Interviewer: What chemical problem does this site on the DUF3783 domain-containing protein pose?

Designer: It mixes greasy methionines, leucines and aromatic rings with glutamates, arginines and asparagines, mostly on helices. Our nanobody has to cover the nonpolar surface without stranding polar groups away from water. All the structures and binding effects here come from computation, not measurement.

Interviewer: The target sequence is: MEQSKILLYNLKSAKGSKIEKLCKRLSIEVKHVVEEEYLNSIGNLAGTLEKKEDNQLNGRTEEAFQDEMFIMVNFTDSLLDQFLKEYRKTHIDSVSLRAIMTPNNQVWNSYELYHELCRERDAMKAFE

The starting nanobody is: EVQLVESGGGLVQAGGSLRLSCVASGIPVSKITMAWYRQPPGNERDWVATITSTRIGYADSVKGRFTVSRDNAKNTLYLQMNSLEPEDTATYYCWDNFFMIWGQGTLVTVSS

This is the structural model for those sequences.
């Protein structure tokens, strides 16, 4: 069975600590992603893909985003349901930028995923 | 309330085609990431396809045979399935990434 993991961005706050405690209860491994890793693929950060090139520090042309984000990796159906249920029950403030890693997005870097999630968040604000 | 309702499943012969629909309410299908997953009998859900505002991706096992699309006017996500194989037999689920909600699923059975 592959280890379930969550990638946390800009979540070293009290909210982040609550998320880490929830993850510990559910045996979900936590990785805090740092700016220097943003150009690595999501799959590399999750441990499912090898690092393709070592140029993330020298190739970065975009300022690091400061928004909270998290990515769920290798969640079974039951774990996802349990995580979302426990998240609500423990009254942890929401994180609007969140995703499940898929074969499609695992080849993206953090900036690419962040921008996709921001477009979605902004579109939902206009819908509401 | 956000609701996703899949339909269009059924029994089809190998080599045949089906078009699945996912009618959404409470979310704008064209503006958020939507996906199709499938659950073969006795297994976990497997990713099939994702459509975002800018990108579309497919699982290797369905590339060239399945096409995801959406109709903004009907607030509906589609999965066109061609050249169906018995291995495509599964319950197919629509997924919305923003609220992280599944539909109830629609069963596709591909006979040899």
């Amino acid at each position: 069975m592959e280890q379930s993991k969550i990638l946390l961005y800009n979540l070293k706050s009290a909210k982040g600590s609550k998320i880490e405690k929830l993850c510990k209860r559910l045996s979900i491994e936590v990785k805090h992603v740092v700016e220097e890793e943003y150009l690595n693929s999501i799959g590399n950060l999750a441990g499912t893909l090898e690092k393709k090139e070592d140029n993330q520090l020298n190739g970065r042309t975009e300022e690091a985003f400061q928004d909270e984000m998290f990515i769920m990796v290798n969640f079974t159906d039951s774990l996802l349901d349990q995580f979302l249920k426990e998240y609500r029950k423990t009254h942890i403030d929401s994180v609007s930028l969140r995703a499940i890693m898929t074969p499609n997005n695992q080849v993206w870097n953090s900036y690419e995923l962040y921008h996709e999630l921001c477009r979605e968040r902004d579109a939902m604000k206009a819908f509401e | 309330e956000v609701q996703l309702v899949e339909s269009g499943g059924g029994l089809v012969q190998a080599g045949g085609s089906l078009r699945l629909s996912c009618v959404a309410s409470g979310i704008p299908v064209s503006k958020i990431t939507m996906a199709w997953y499938r659950q073969p009998p006795g297994n976990e859900r497997d990713w099939v396809a994702t459509i975002t505002s800018t990108r579309i991706g497919y699982a290797d096992s369905v590339k060239g045979r399945f096409t995801v699309s959406r109709d903004n006017a009907k607030n509906t996500l589609y999965l066109q399935m061609n050249s169906l194989e018995p291995e495509d037999t599964a319950t197919y689920y629509c997924w919305d990434n923003f609220f992280m909600i599944w539909g109830q699923g629609t069963l596709v059975t591909v006979s040899s």

Numbering runs sequentially along each chain, with no antibody scheme. Tell me plainly whether the binder mutation G26S helps or harms binding.

Designer: Neither, really, in the prediction. G26, in CDR1, only grazes the target's F127, and serine finds no lasting contact. A hydrogen bond to the target's E120 passes from the binder's N97 to its T33 backbone. The starting design stays.

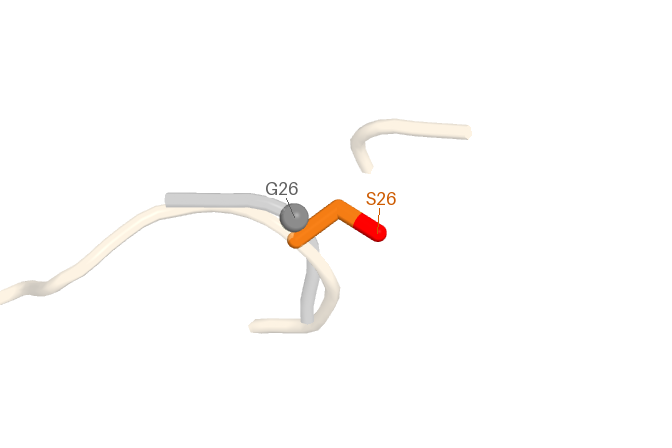
G26S, with no target residue near enough to draw; close-ups show the old side chain in gray, the new in orange and target residues in blue. Here and below, any dashes link polar atoms that lie close in one sampled model; the description keeps to bonds found in a majority of the models.

Interviewer: Would a variant with K31R, W95M and M100D bind more weakly or more strongly?

Designer: Far more weakly, the model predicts, and with no reliable pose. Originally, K31 in CDR1 rests on the target's A123, while in CDR3, W95 covers the target's L80 and I100, and M100 its M72, L84 and R98. Putting aspartate against that largely greasy patch is plausibly costly, but this step cannot separate the mutations.

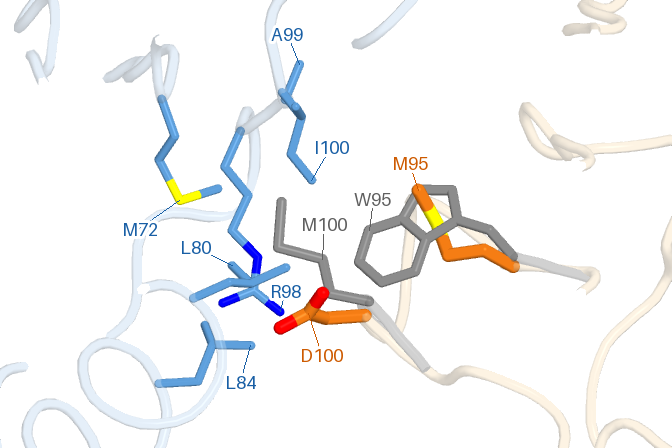
M100D and W95M, laid onto the earlier pose, near target M72, L80, L84, R98 and I100.

Interviewer: Suppose I introduce I32K, T54G and M100V. What happens to binding?

Designer: Predicted binding decreases sharply. I32 in CDR1 lies against the target's E120 and M124, and T54 in CDR2 hydrogen-bonds to its E116. The variant cannot be placed confidently, so I can only infer costs from charging a nonpolar position, removing a hydroxyl and shortening the binder's residue 100.

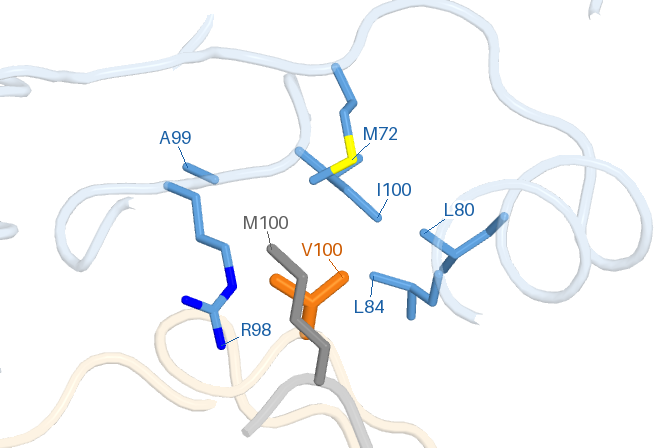
M100V beside target M72, L80, L84 and R98.

Interviewer: Say whether I32F, T52I and F98W together raise binding.

Designer: They don't; they lower predicted binding. T52 in CDR2 hydrogen-bonds to the target's E116, which an isoleucine side chain cannot do. I32 and CDR3's F98 share the target's E120 and M124, so enlarging both might crowd that surface, though there is no dependable pose to check.

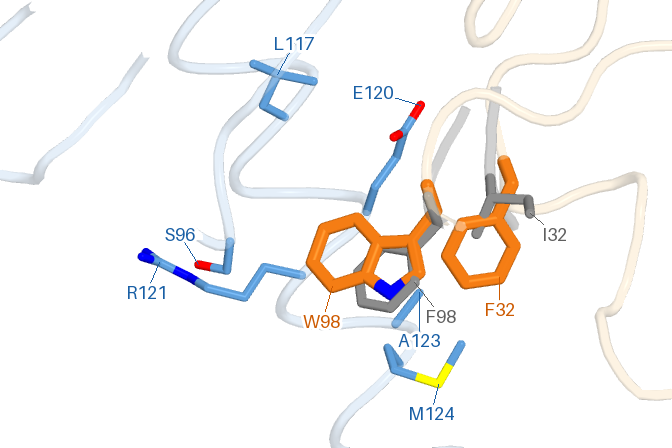
F98W and I32F near target E120, R121, A123 and M124.

Interviewer: Is the effect of S53K on affinity positive, negative or null?

Designer: Negative, as computed. S53 in CDR2 sits at the fringe of the target's E116 and R119. Lysine might be too long there, or be repelled by the arginine, but the variant's placement is uncertain. The starting design still stands.

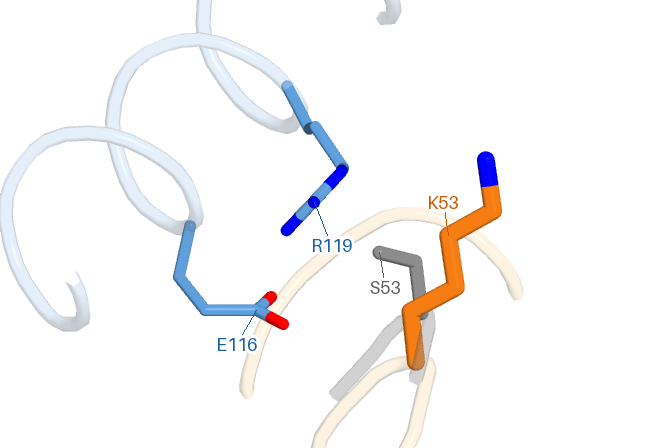
S53K beside target E116 and R119.

Interviewer: Does the F98Y variant lose affinity?

Designer: No, it gains a great deal of predicted affinity and becomes the best design so far. Tyrosine keeps phenylalanine's packing against the target's E120 and M124 and the backbone hydrogen bond to E120, while the one to the target's R98 drops out. A hydroxyl may suit this partly polar surface, but the contacts don't explain so large a gain.

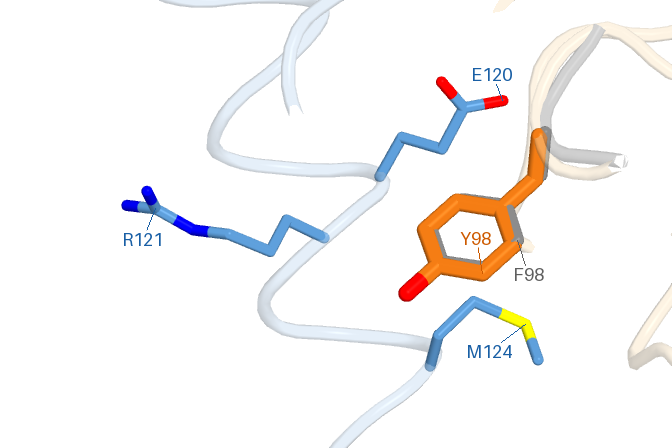
F98Y with target E120, R121 and M124.

Interviewer: With F98Y carried forward, does T52S help or harm?

Designer: It harms predicted binding. Serine still hydrogen-bonds to the target's E116, but the target's E120 loses its contacts with the binder's N97 and Y98 and bonds to T33 instead. Threonine's methyl group may help position the loops in this design.

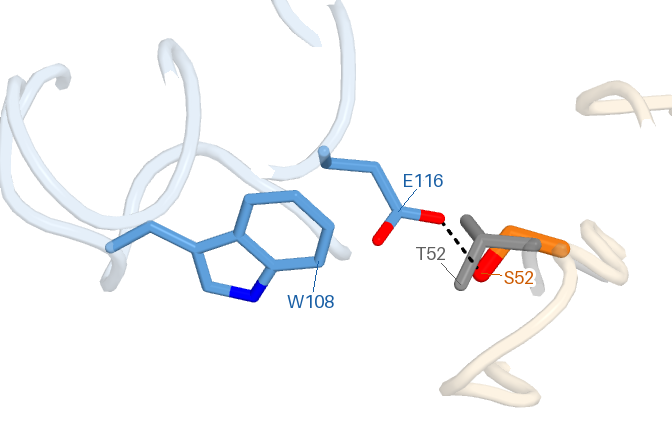
T52S near target W108 and E116.

Interviewer: Would R55L, Y98E and M100W bind more weakly than the best design so far, or more strongly?

Designer: Much more weakly, by prediction, with no trustworthy pose. R55 in CDR2 leans on the target's W108 and forms a salt bridge with its E112, and leucine cannot make that bridge. Y98E swaps a ring for an acid beside the target's E120, and M100W adds bulk near its M72. Blame can't be assigned to any single mutation.

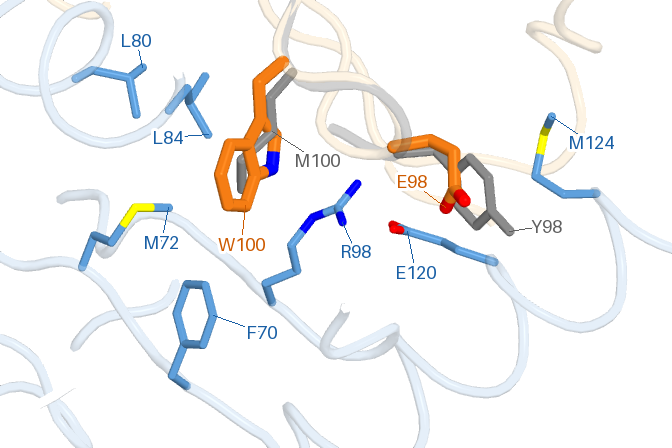
M100W and Y98E with target M72, L80, L84, E120 and M124.

Interviewer: If I introduce T54K, what happens?

Designer: Modelled binding falls steeply. Threonine hydrogen-bonds to the target's E116 and nestles against E116 and R119, whereas lysine holds no stable contact. The binder's T52 also loses its bond to E116, and R55 its salt bridge. A nearby opposite charge apparently cannot make up for a short side chain's fit.

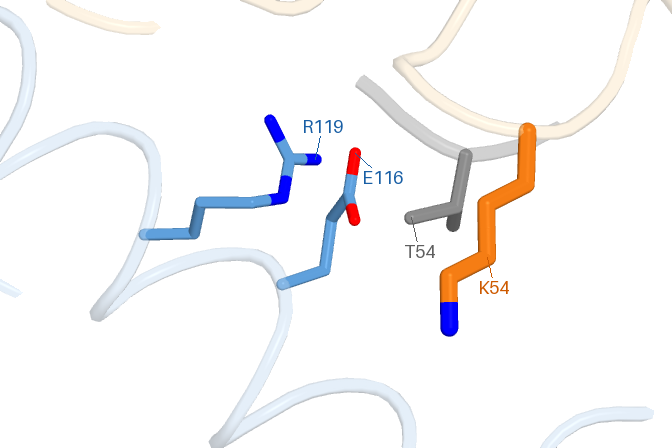
T54K beside target E116 and R119.

Interviewer: Say whether G26V raises binding.

Designer: It doesn't; computed binding drops. Glycine skims the target's M124 and F127, and valine only F127, which explains little. Since serine was tolerated earlier, the loop may dislike valine's branching.

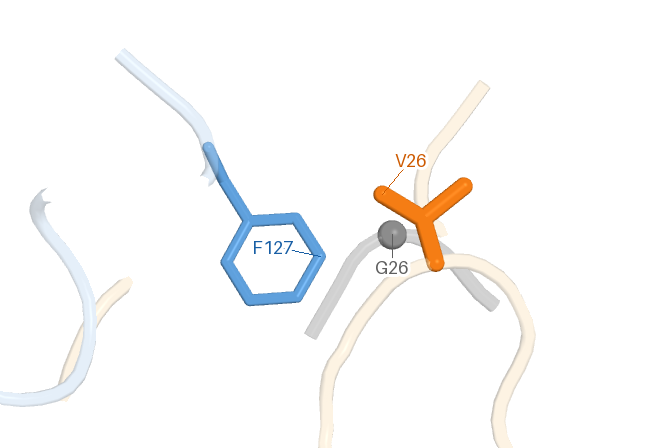
G26V near target F127.

Interviewer: Is the effect of N97Y positive, negative or null?

Designer: Strongly negative in the prediction. N97 in CDR3 hydrogen-bonds to the target's R98 backbone and to its E120, linking a strand and a helix. Tyrosine yields no convincing pose; its ring is probably too large to replace that compact amide.

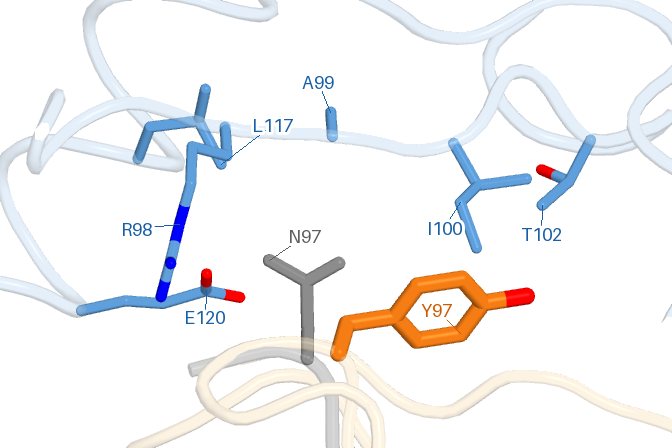
N97Y among target R98, A99, I100 and E120.

Interviewer: Does the T54Y variant lose affinity?

Designer: Yes, predicted affinity is lost. Tyrosine still lies against the target's R119, but binder positions 52 and 54 no longer hydrogen-bond to its E116, although the S53 backbone now does. The retained packing may be why it fares less badly than lysine. Only F98Y has been kept at this point.

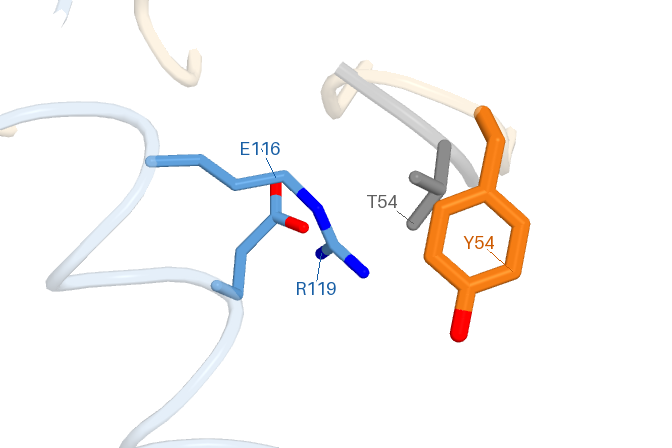
T54Y beside target E116 and R119.

Interviewer: Tell me plainly whether S30A, T52S and M100W together help or harm.

Designer: They help greatly, the model says, giving a new best design so far. M100 was touching the target's M72, R98 and A99; tryptophan spans its M72, L80, L84, R98 and I100. Position 30 in CDR1 makes no persistent contact either way, and S52 gives up the hydrogen bond to the target's E116 as the binder's S53 backbone gains one.

Fuller coverage of the greasy patch is a plausible reason, especially as T52S alone was unfavorable, but no variant isolates M100W. It also appeared in a losing combination, so a group's result need not apply to each member.

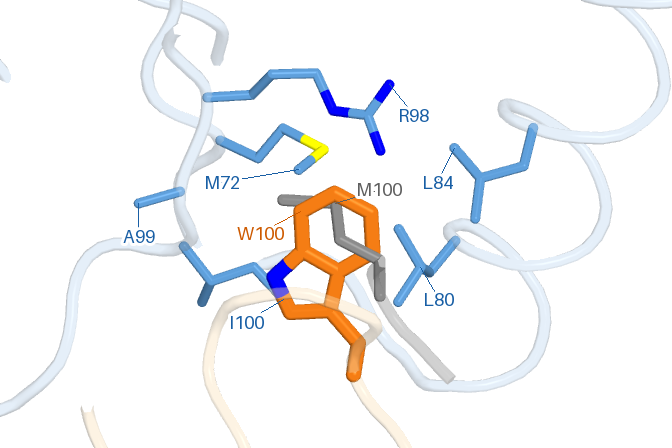
M100W with target M72, L80, L84, R98 and I100.

Interviewer: On that new background, would K31N bind more weakly or more strongly?

Designer: Probably neither; the predictions are roughly equal. Both side chains rest on the target's A123, suggesting that lysine's charge matters little here. K31 stays.

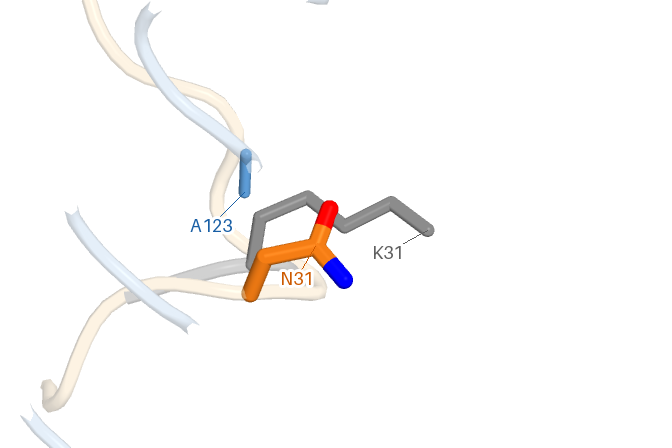
K31N beside target A123.

Interviewer: Suppose I introduce I56F. What happens to binding?

Designer: It is expected to decrease. Either residue at this CDR2 position only brushes the target's N104. Farther away, the binder's N97 loses its packing on the target's I100, but the local contacts offer no clear cause.

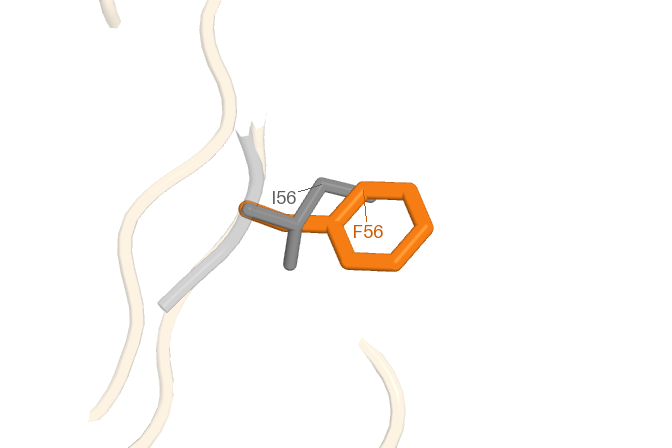
I56F, with no target residue close enough to draw.

Interviewer: Say whether S52D raises binding.

Designer: It does in the model, and it is carried forward. Serine hardly reaches the target's W108 and E116, while aspartate hydrogen-bonds to its N104 and sits against N104 and W108. The binder's T50 backbone also gains a bond to N104. That anchoring seems to outweigh the binder's R55 losing its salt bridge and its contact with W108.

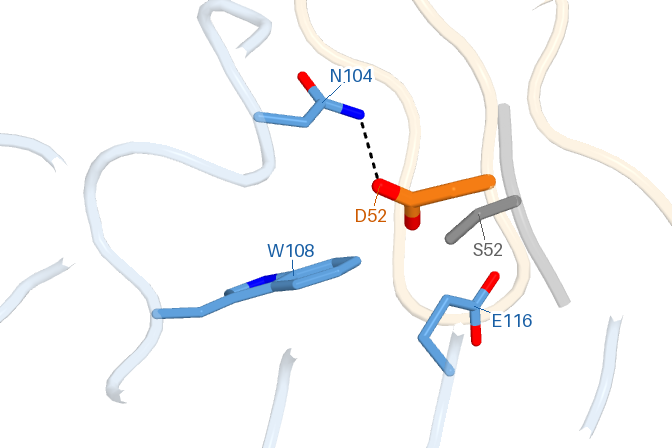
S52D with target N104, W108 and E116.

Interviewer: Is the effect of D52N positive, negative or null?

Designer: Negative, by a large predicted margin. Asparagine is nearly the same shape, yet makes only glancing contact with the target's N104, W108 and E116. The hydrogen bonds from binder positions 50 and 52 to N104 vanish, as does the S53 backbone bond to E116. The amide removes a charge and replaces an accepting oxygen with a donor, so the network probably depends on the carboxylate.

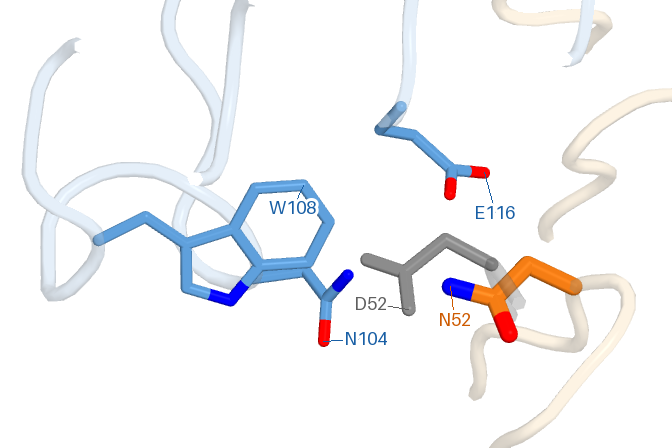
D52N with target N104, W108 and E116.

Interviewer: Which design comes out best overall?

Designer: The one carrying S30A, T52D, F98Y and M100W, predicted to bind far better than the start and with a confidently modelled interface. Its sequence is: EVQLVESGGGLVQAGGSLRLSCVASGIPVAKITMAWYRQPPGNERDWVATIDSTRIGYADSVKGRFTVSRDNAKNTLYLQMNSLEPEDTATYYCWDNYFWIWGQGTLVTVSS

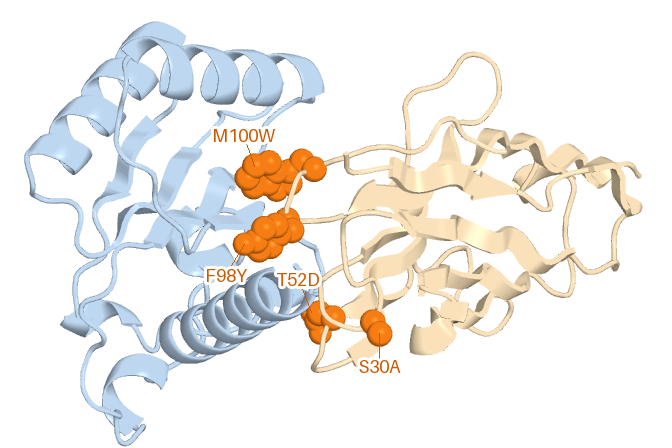
The final complex, with the target pale blue, the binder pale orange and side chains that differ from the start as orange spheres.

Interviewer: So what does this target want from a binder?

Designer: The predictions favor aromatic side chains in CDR3: tyrosine at 98 against the target's E120 and M124 and, on less direct evidence, tryptophan at 100 across its M72, L80 and L84. Alongside them, W95 and a compact N97 meet the target's I100. CDR1 adds nonpolar cover over the target's M124 and F127.

In CDR2 they favor short polar side chains: aspartate at 52 for the target's N104, serine at 53 for its E116 and R119, and threonine at 54, which ends up against its W108. They argue against lysine at binder positions 53 or 54, tyrosine at 54 or 97, and asparagine in place of D52. Even at the edges, valine at 26 and phenylalanine at 56 lower predicted binding, so added bulk looks most promising where there is nonpolar target surface to receive it.